The target is a Mut7-C RNAse domain-containing protein from a Thermoproteota archaeon.

Target sequence: MDFIVDSMSGKLAKWLRILGHSVKYISPEIDDSSILKLAEGSVLITRDHELLKRARKMDLEAYEVPQDLVGAMAWVSNLGVKLKIDPRGTRCPFCDEPLSIVRNREIGIELPKEVIRGHRKFLLCEKCGKVFWFGSHYWKMLRTLARVKEKREEMRINRGL

Starting minibinder sequence: SVSDYDDFDLAGLARFIKSLPRKERITFAEVFSEEELQEIERRMRARGIPMRVEPVIVNGRRRFAFRFEDDPNNQ

The predicted pose of the binder on its target:
């Protein structure tokens, strides 16, 4: 499942990439007809009500989601977005490129001893060179996913979902 | 998965869980499968971290809680 999002959904876009989904941003220079063509086969997320109206008239998947990150992630999880980070399917939150699982020797940059001592596998974006690993930031990301799962359950109880 | 556990900093995870409010320790456990929780418990205890994963009932549903035997703020 691929997404097209407006610029106001930047945190959501990064999270969807981390969860393994390709995400493209709406450029302000692209007219609505061109955006709607790009949205064929993708999920359009926007707060532009005129764009939403046109997309729905064309039977495209197009939605406005809650403004807060936890609410937005809970909402899109009901479309089939899994709330689990899979290292084999993660995409760069900055470049949208698939991440490669690499060992320390394959990174090409020096890392702090604490990181090397605690980790054997890393995620590399071969396009931008950014490196990711399962450390303290990962625990904070898991905490966010836990809050999203709780919010999703609240939505299902309240709406019969 | 096994690779996720091989890369975990278990002492860092224990400190992180201890920093959470009591209710959130149950919520945080929901990101893991029961099998993953059992493996985290086994590995923490092997390293001398006295953590247990205990079943609890919350709103009529079976959930899990992280408990540390050395933490006066146990759930």
């Amino acid at each position: 499942m691929d997404f097209i999002v407006d610029s106001m959904s930047g945190k959501l876009a990064k999270w969807l990439r981390i969860l393994g989904h390709s995400v493209k941003y709406i450029s302000p220079e692209i007219d609505d007809s061109s955006i709607l063509k790009l949205a064929e086969g993708s999920v359009l997320i926007t707060r532009d009500h005129e764009l939403l109206k046109r997309a729905r008239k064309m039977d495209l998947e197009a939605y406005e989601v809650p403004q807060d990150l936890v609410g937005a992630m809970a909402w899109v999880s009901n479309l089939g977005v899994k709330l689990k980070i899979d290292p084999r399917g993660t995409r760069c939150p900055f470049c949208d490129e698939p991440l490669s699982i690499v060992r320390n020797r394959e990174i090409g940059i020096e890392l702090p001893k604490e990181v090397i001592r605690g980790h054997r596998k890393f995620l590399l974006c071969e396009k931008c060179g950014k490196v990711f690993w399962f450390g303290s930031h990962y625990w904070k990301m898991l905490r966010t996913l836990a809050r999203v799962k709780e919010k999703r359950e609240e939505m299902r109880i309240n709406r019969g979902l | 998965s096994v690779s996720d556990y091989d890369d975990f900093d278990l002492a860092g995870l224990a400190r992180f869980i201890k920093s959470l409010p009591r209710k959130e320790r149950i919520t945080f456990a929901e990101v893991f499968s029961e099998e993953e929780l059992q493996e985290i418990e086994r590995r923490m205890r092997a390293r001398g971290i006295p953590m247990r994963v205990e079943p609890v009932i919350v709103n009529g549903r079976r959930r899990f809680a992280f408990r540390f035997e050395d933490d006066p703020n146990n759930q």

All structures here are computed, and each outcome comes from comparing predicted interfaces, not from a measurement.

## Step 1: F8M/F16S

F8M/F16S gives a far poorer predicted binder than the starting design, which remains the incumbent. Both phenylalanines sit in the binder's first helix against target Trp139, and Phe16 also reaches target Lys140 and Arg143. Without them no reliable complex emerges, suggesting that at least one ring supplies important packing.

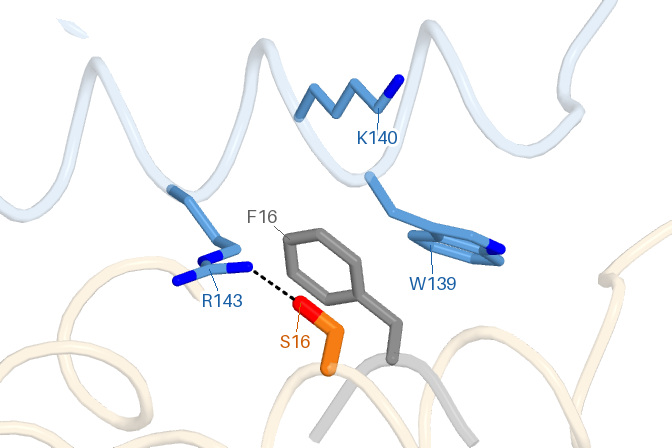
F16S beside target Trp139, Lys140 and Arg143, with the old side chain gray, the new one orange and target residues blue. Throughout, dashed lines are the polar contacts of just the one model drawn; some don't hold up in repeat predictions, and the text doesn't count them.

## Step 2: D9P/L20Y

With D9P/L20Y, the design is a much poorer predicted binder and has no convincing placement. Binder Asp9 originally grazes target Trp139, while the loop residue Leu20 rests on target Arg143. Proline may disturb the first helix, or tyrosine may crowd the arginine.

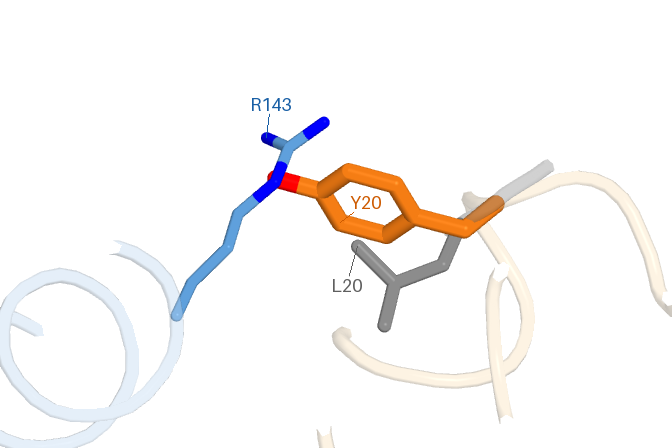
L20Y near target Arg143, overlaid on the earlier design's pose.

## Step 3: P21W/F28W

P21W/F28W also makes a far poorer predicted binder. Binder Pro21 only brushes target Arg143, but Phe28, in the second helix, lies against target Leu142 and Arg143. The tryptophans may be too bulky, though the variant's position is too uncertain to tell.

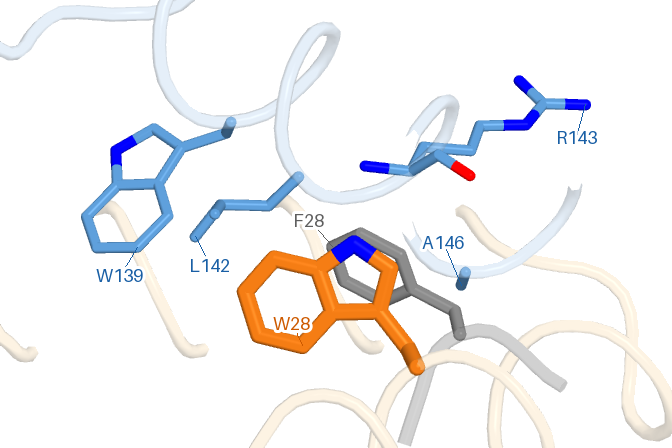
F28W among target Trp139, Leu142, Arg143 and Ala146.

## Step 4: L20W/T27N

The L20W/T27N variant is a poorer predicted binder. Trp20 keeps leucine's contact with target Arg143. Asn27 trades threonine's packing on target Ala146 for a hydrogen bond to target Glu150, which also gains a salt bridge from binder Lys23. These polar links may not repay the lost packing, but the tryptophan could also be responsible.

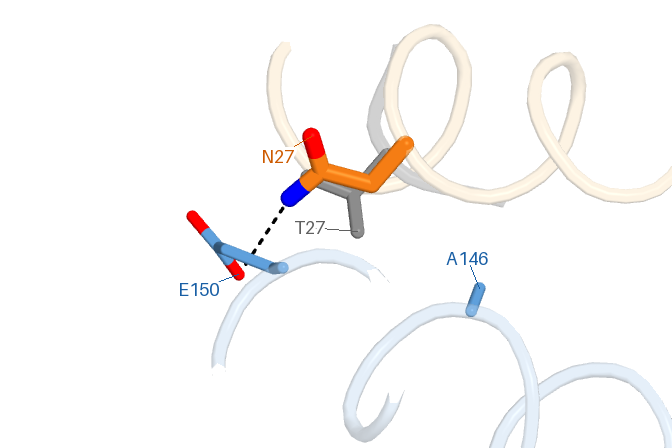
T27N beside target Ala146 and Glu150.

## Step 5: L20A/E36R

L20A/E36R yields a far poorer predicted binder, with no dependable docking. Alanine shortens the side chain that met target Arg143. In the binder's third helix, Glu36 forms a salt bridge with target Lys84, so arginine there plausibly turns attraction into repulsion.

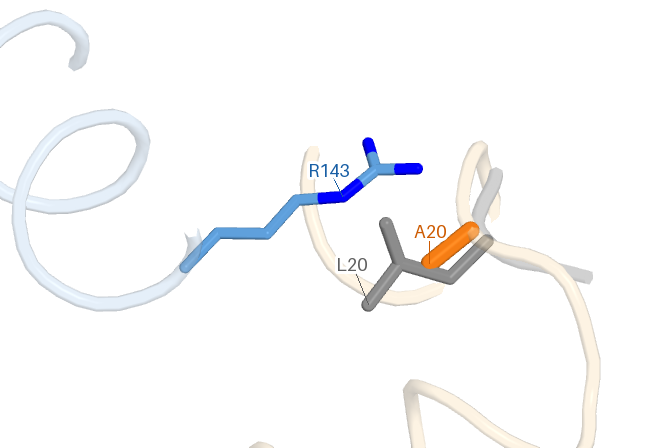
L20A next to target Arg143.

## Step 6: D7E/V31K

After D7E/V31K, the design is a much poorer predicted binder. In the incumbent, Asp7 hydrogen-bonds with target His119 and Arg120, and Val31 nestles against target Leu142 and Ala146. The variant cannot be placed reliably, perhaps because lysine brings charge to a nonpolar patch or glutamate alters the hydrogen-bond geometry.

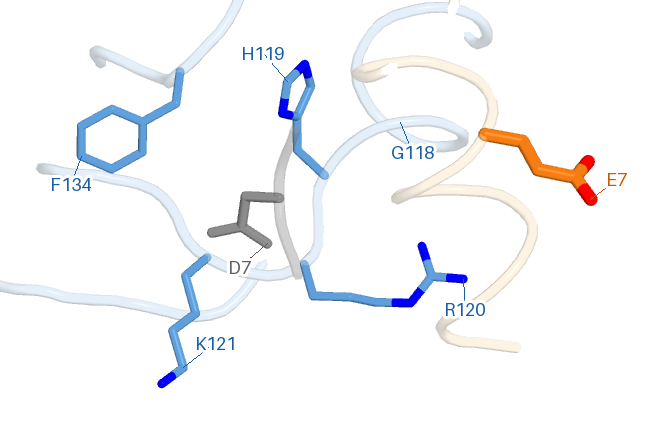
D7E, overlaid on the earlier design's pose, near target His119, Arg120 and Lys121.

## Step 7: F8L/E36M

F8L/E36M is a far poorer predicted binder, and its docking is uncertain. It removes both the binder's Phe8 ring from target Trp139 and the charge that pairs with target Lys84. Either loss could matter.

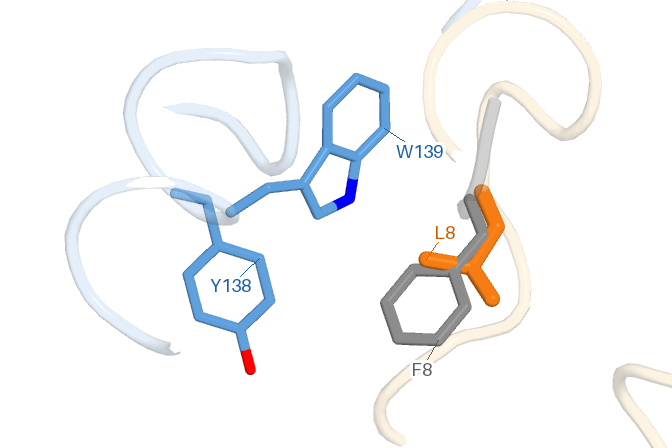
F8L beside target Tyr138 and Trp139.

## Step 8: D7F/L13Y

A much poorer predicted binder results from D7F/L13Y. Phenylalanine cannot make Asp7's side-chain hydrogen bond to the backbone of target Arg120, and tyrosine adds bulk and a hydroxyl where binder Leu13 meets target Trp139. With no trustworthy complex, both remain possible causes.

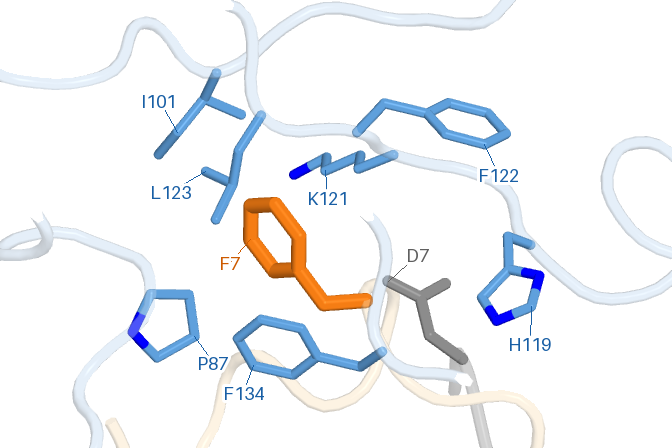
D7F among target Pro87, His119, Lys121 and Phe134.

## Step 9: D9F/L13M

D9F/L13M produces a far poorer predicted binder with no settled placement, so the starting design is still the incumbent. Both binder positions face target Trp139, Asp9 only marginally. Flexible methionine may fit that ring less snugly than leucine, or phenylalanine may crowd it.

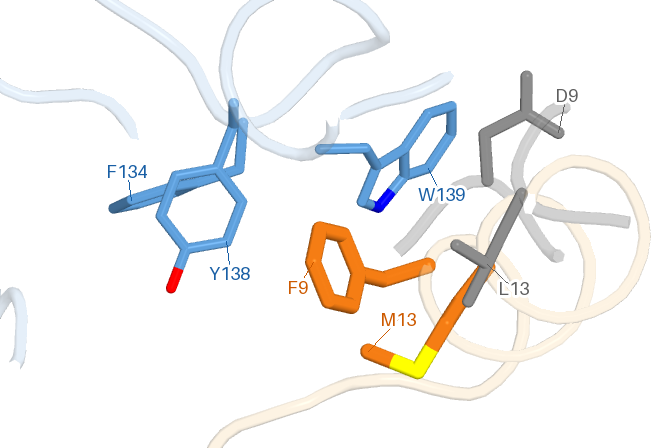
D9F/L13M near target Phe134, Tyr138 and Trp139.

## Step 10: T27M/E30D

T27M/E30D gives a far better predicted binder and becomes the incumbent. Where Thr27 touches only target Ala146, Met27 extends across Ala146, Arg147 and Glu150. Asp30, like the glutamate before it, just skims target Lys149. Methionine's longer nonpolar reach is a plausible explanation, although the substitutions are not tested separately.

Contacts also shift near the binder's N-terminus. Tyr5 gains packing on target Trp139, which Phe8 leaves for target Gly118. Binder Asp6 now hydrogen-bonds to the backbone of target Arg120, while Asp7 loses its bonds to that residue and target His119.

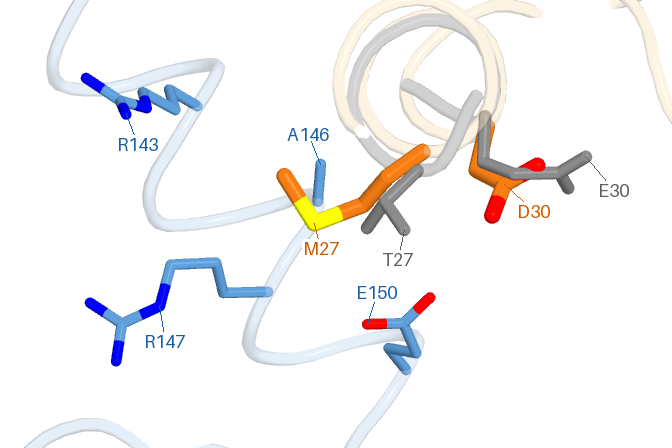
T27M/E30D with target Arg143, Ala146, Arg147 and Glu150.

## Step 11: L13M/F16M

Against the new incumbent, L13M/F16M is a far poorer predicted binder. Met13 still meets target Trp139, but Met16 keeps only target Arg143, giving up Trp139 and Lys140. The salt bridge from binder Asp4 to target Arg88 also disappears. A thin chain may be unable to cover the surface that a flat ring does.

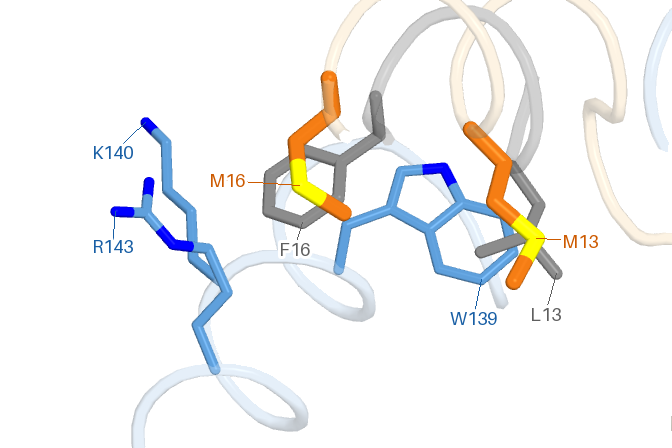
L13M/F16M beside target Trp139, Lys140 and Arg143.

## Step 12: D4F/M27Q

D4F/M27Q makes a poorer predicted binder. In the binder's N-terminal loop, Phe4 adds contact with target Ile101 but forfeits aspartate's salt bridges to target Arg88 and Lys121. Gln27 touches target Glu150 without reaching Ala146 or Arg147. Binder Tyr5 also leaves target Phe134, Tyr138 and Trp139, so lost packing may outweigh the hydrogen bonds that binder Asp7 gains.

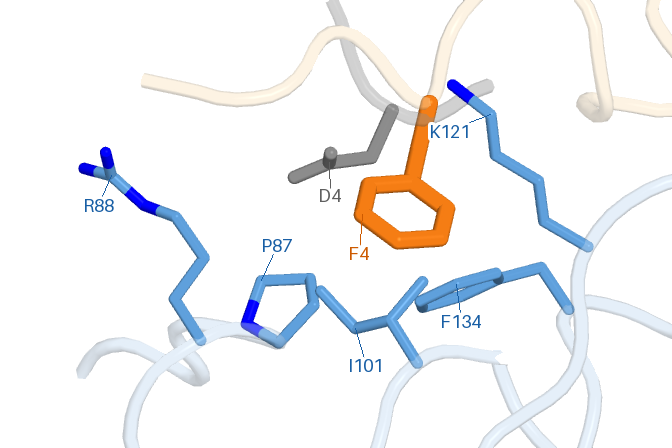
D4F among target Pro87, Arg88, Ile101, Lys121 and Phe134.

## Step 13: F8N/L20D

F8N/L20D is about as good a predicted binder as the incumbent, which stays. Asn8 gives up most of phenylalanine's contact with target Gly118 and His119, while Asp20 replaces packing on target Arg143 with a salt bridge. Either both changes are tolerated or their effects cancel.

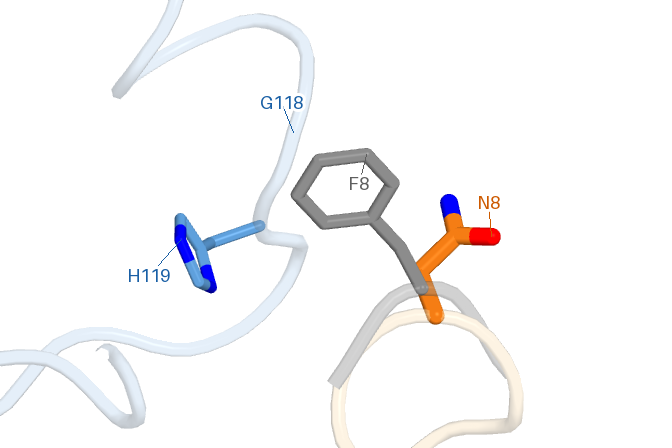
F8N near target Gly118 and His119.

## Step 14: D9E/E24F

With D9E/E24F, the design is a comparable predicted binder and is not kept. Glu9 retains the hydrogen bond that Asp9 now makes to target His119, and lies against target His119 and Phe134 instead of Phe134 and Trp139. Phe24 loses glutamate's salt bridge to target Arg143 and finds no lasting partner, hinting that this bridge is dispensable.

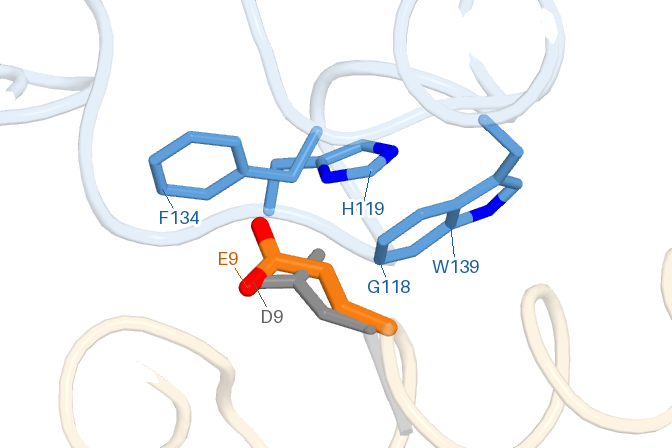
D9E with target His119, Phe134 and Trp139.

## Step 15: F16H/L20M

The F16H/L20M variant is a poorer predicted binder. His16 touches target Trp139 and hydrogen-bonds to its backbone, but lacks phenylalanine's contacts with target Lys140 and Arg143. Met20 still rests on that arginine, so the smaller, more polar ring seems the likelier cause.

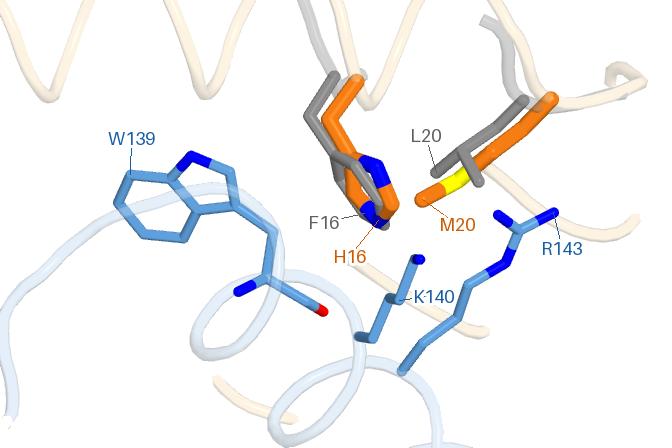
F16H/L20M beside target Trp139, Lys140 and Arg143.

## Step 16: F16I/F28N

F16I/F28N leaves a far poorer predicted binder with no credible docked arrangement. Together, the original binder rings cover target Trp139, Lys140, Leu142 and Arg143. Swapping them for a branched chain and a small amide probably strips away much of the interface's nonpolar core.

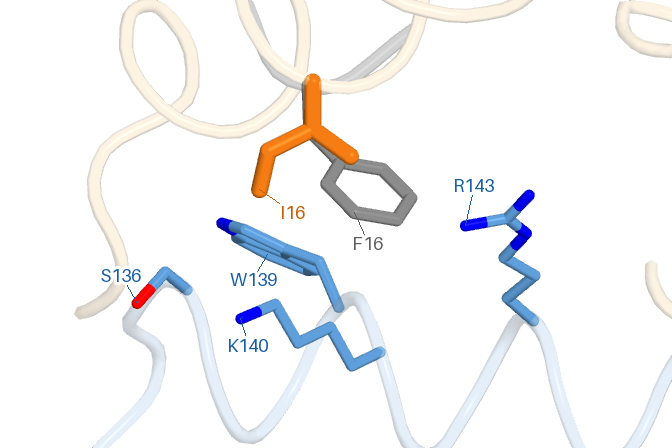
F16I, overlaid on the earlier design's pose, near target Trp139, Lys140 and Arg143.

## Step 17: D4L/D9E

D4L/D9E is a better predicted binder and takes over as the incumbent. Leu4 keeps aspartate's packing on target Pro87 and Phe134. In place of the salt bridges, it leans on target Arg88 and makes a backbone hydrogen bond to target Lys121. Glu9 again engages target His119 and Phe134, and binder Asp6 loses its bond to target Arg120.

Since D9E made little difference alongside E24F, leucine's fit to this partly nonpolar patch may drive the gain, but it is never tested alone.

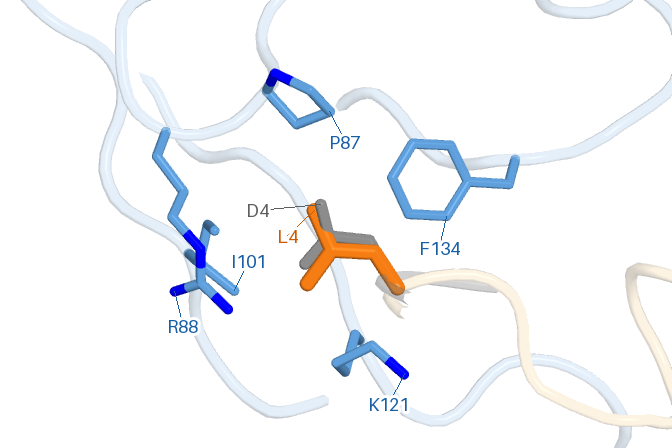
D4L among target Pro87, Arg88, Lys121 and Phe134.

## Step 18: F8Q/M27V

F8Q/M27V gives a roughly equal predicted binder, so the incumbent stands. Gln8 only grazes target Arg117 and Gly118, where phenylalanine lay against Gly118 and His119. Val27 loses target Arg147 but holds Ala146 and Glu150, suggesting that a shorter nonpolar side chain can suffice.

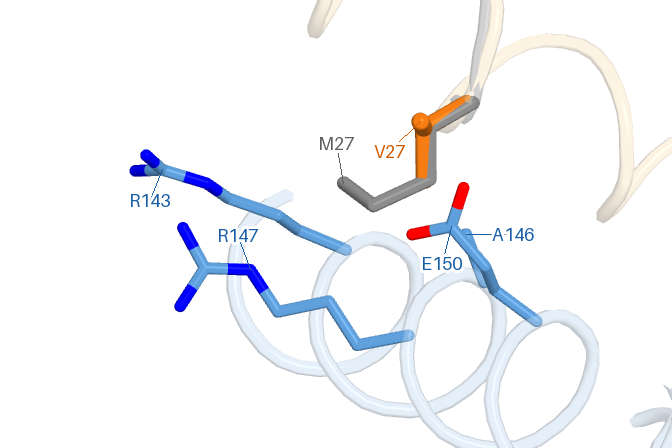
M27V beside target Ala146, Arg147 and Glu150.

## Step 19: E9R/L13F

With E9R/L13F, the design is a poorer predicted binder and is set aside. Arg9 touches target His119 and Trp139 but loses glutamate's hydrogen bond, while Phe13 meets Trp139 as leucine did. Binder Tyr5 loses that tryptophan, and binder Asp30 comes close to the like-charged target Glu150. The larger side chains may be displacing their neighbours.

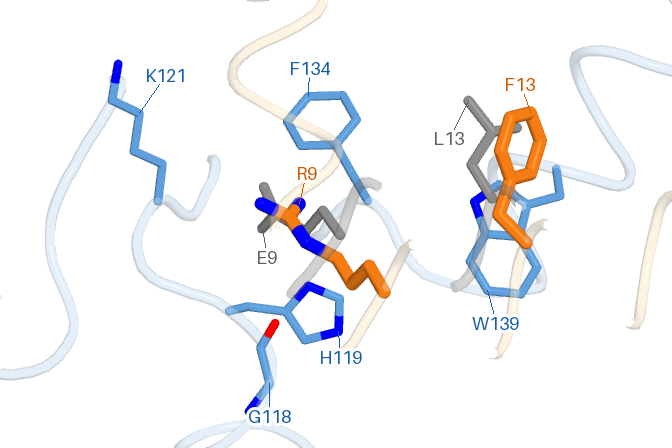
E9R/L13F with target His119, Phe134 and Trp139.

## What this target wants

The best design comes from step 17. It carries D4L/D9E/T27M/E30D and is a far better predicted binder than the start.

Final sequence: SVSLYDDFELAGLARFIKSLPRKERIMFADVFSEEELQEIERRMRARGIPMRVEPVIVNGRRRFAFRFEDDPNNQ

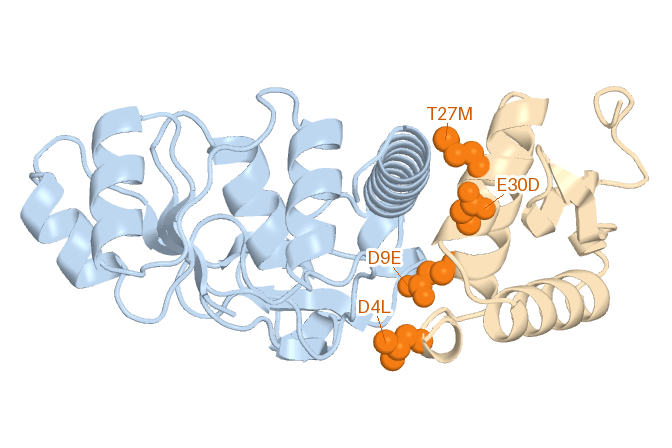
The final complex, with the target pale blue, the binder pale orange and side chains that differ from the start as orange spheres.

The predictions favor nonpolar coverage of the target helix from Trp139 to Glu150. On the binder, that means leucine at 13, phenylalanines at 16 and 28, valine at 31 and methionine at 27, where valine also appears acceptable. Against the target's neighbouring loops, they favor leucine at 4 and an acidic hydrogen-bonding residue at 9, with binder Tyr5 lying on target Phe134, Tyr138 and Trp139.

Complementary charges accompany this packing: binder Glu36 pairs with target Lys84, and binder Arg61 and Arg63 with target Glu153 and Glu150. Binder positions 8, 20 and 24 accept some substitutions once T27M/E30D is present.

The predictions disfavor replacing Leu13, Phe16, Phe28 or Glu36, placing a polar amide at 27, or putting lysine at 31. Because every substitution was made in a pair, each of these single-position preferences remains an inference.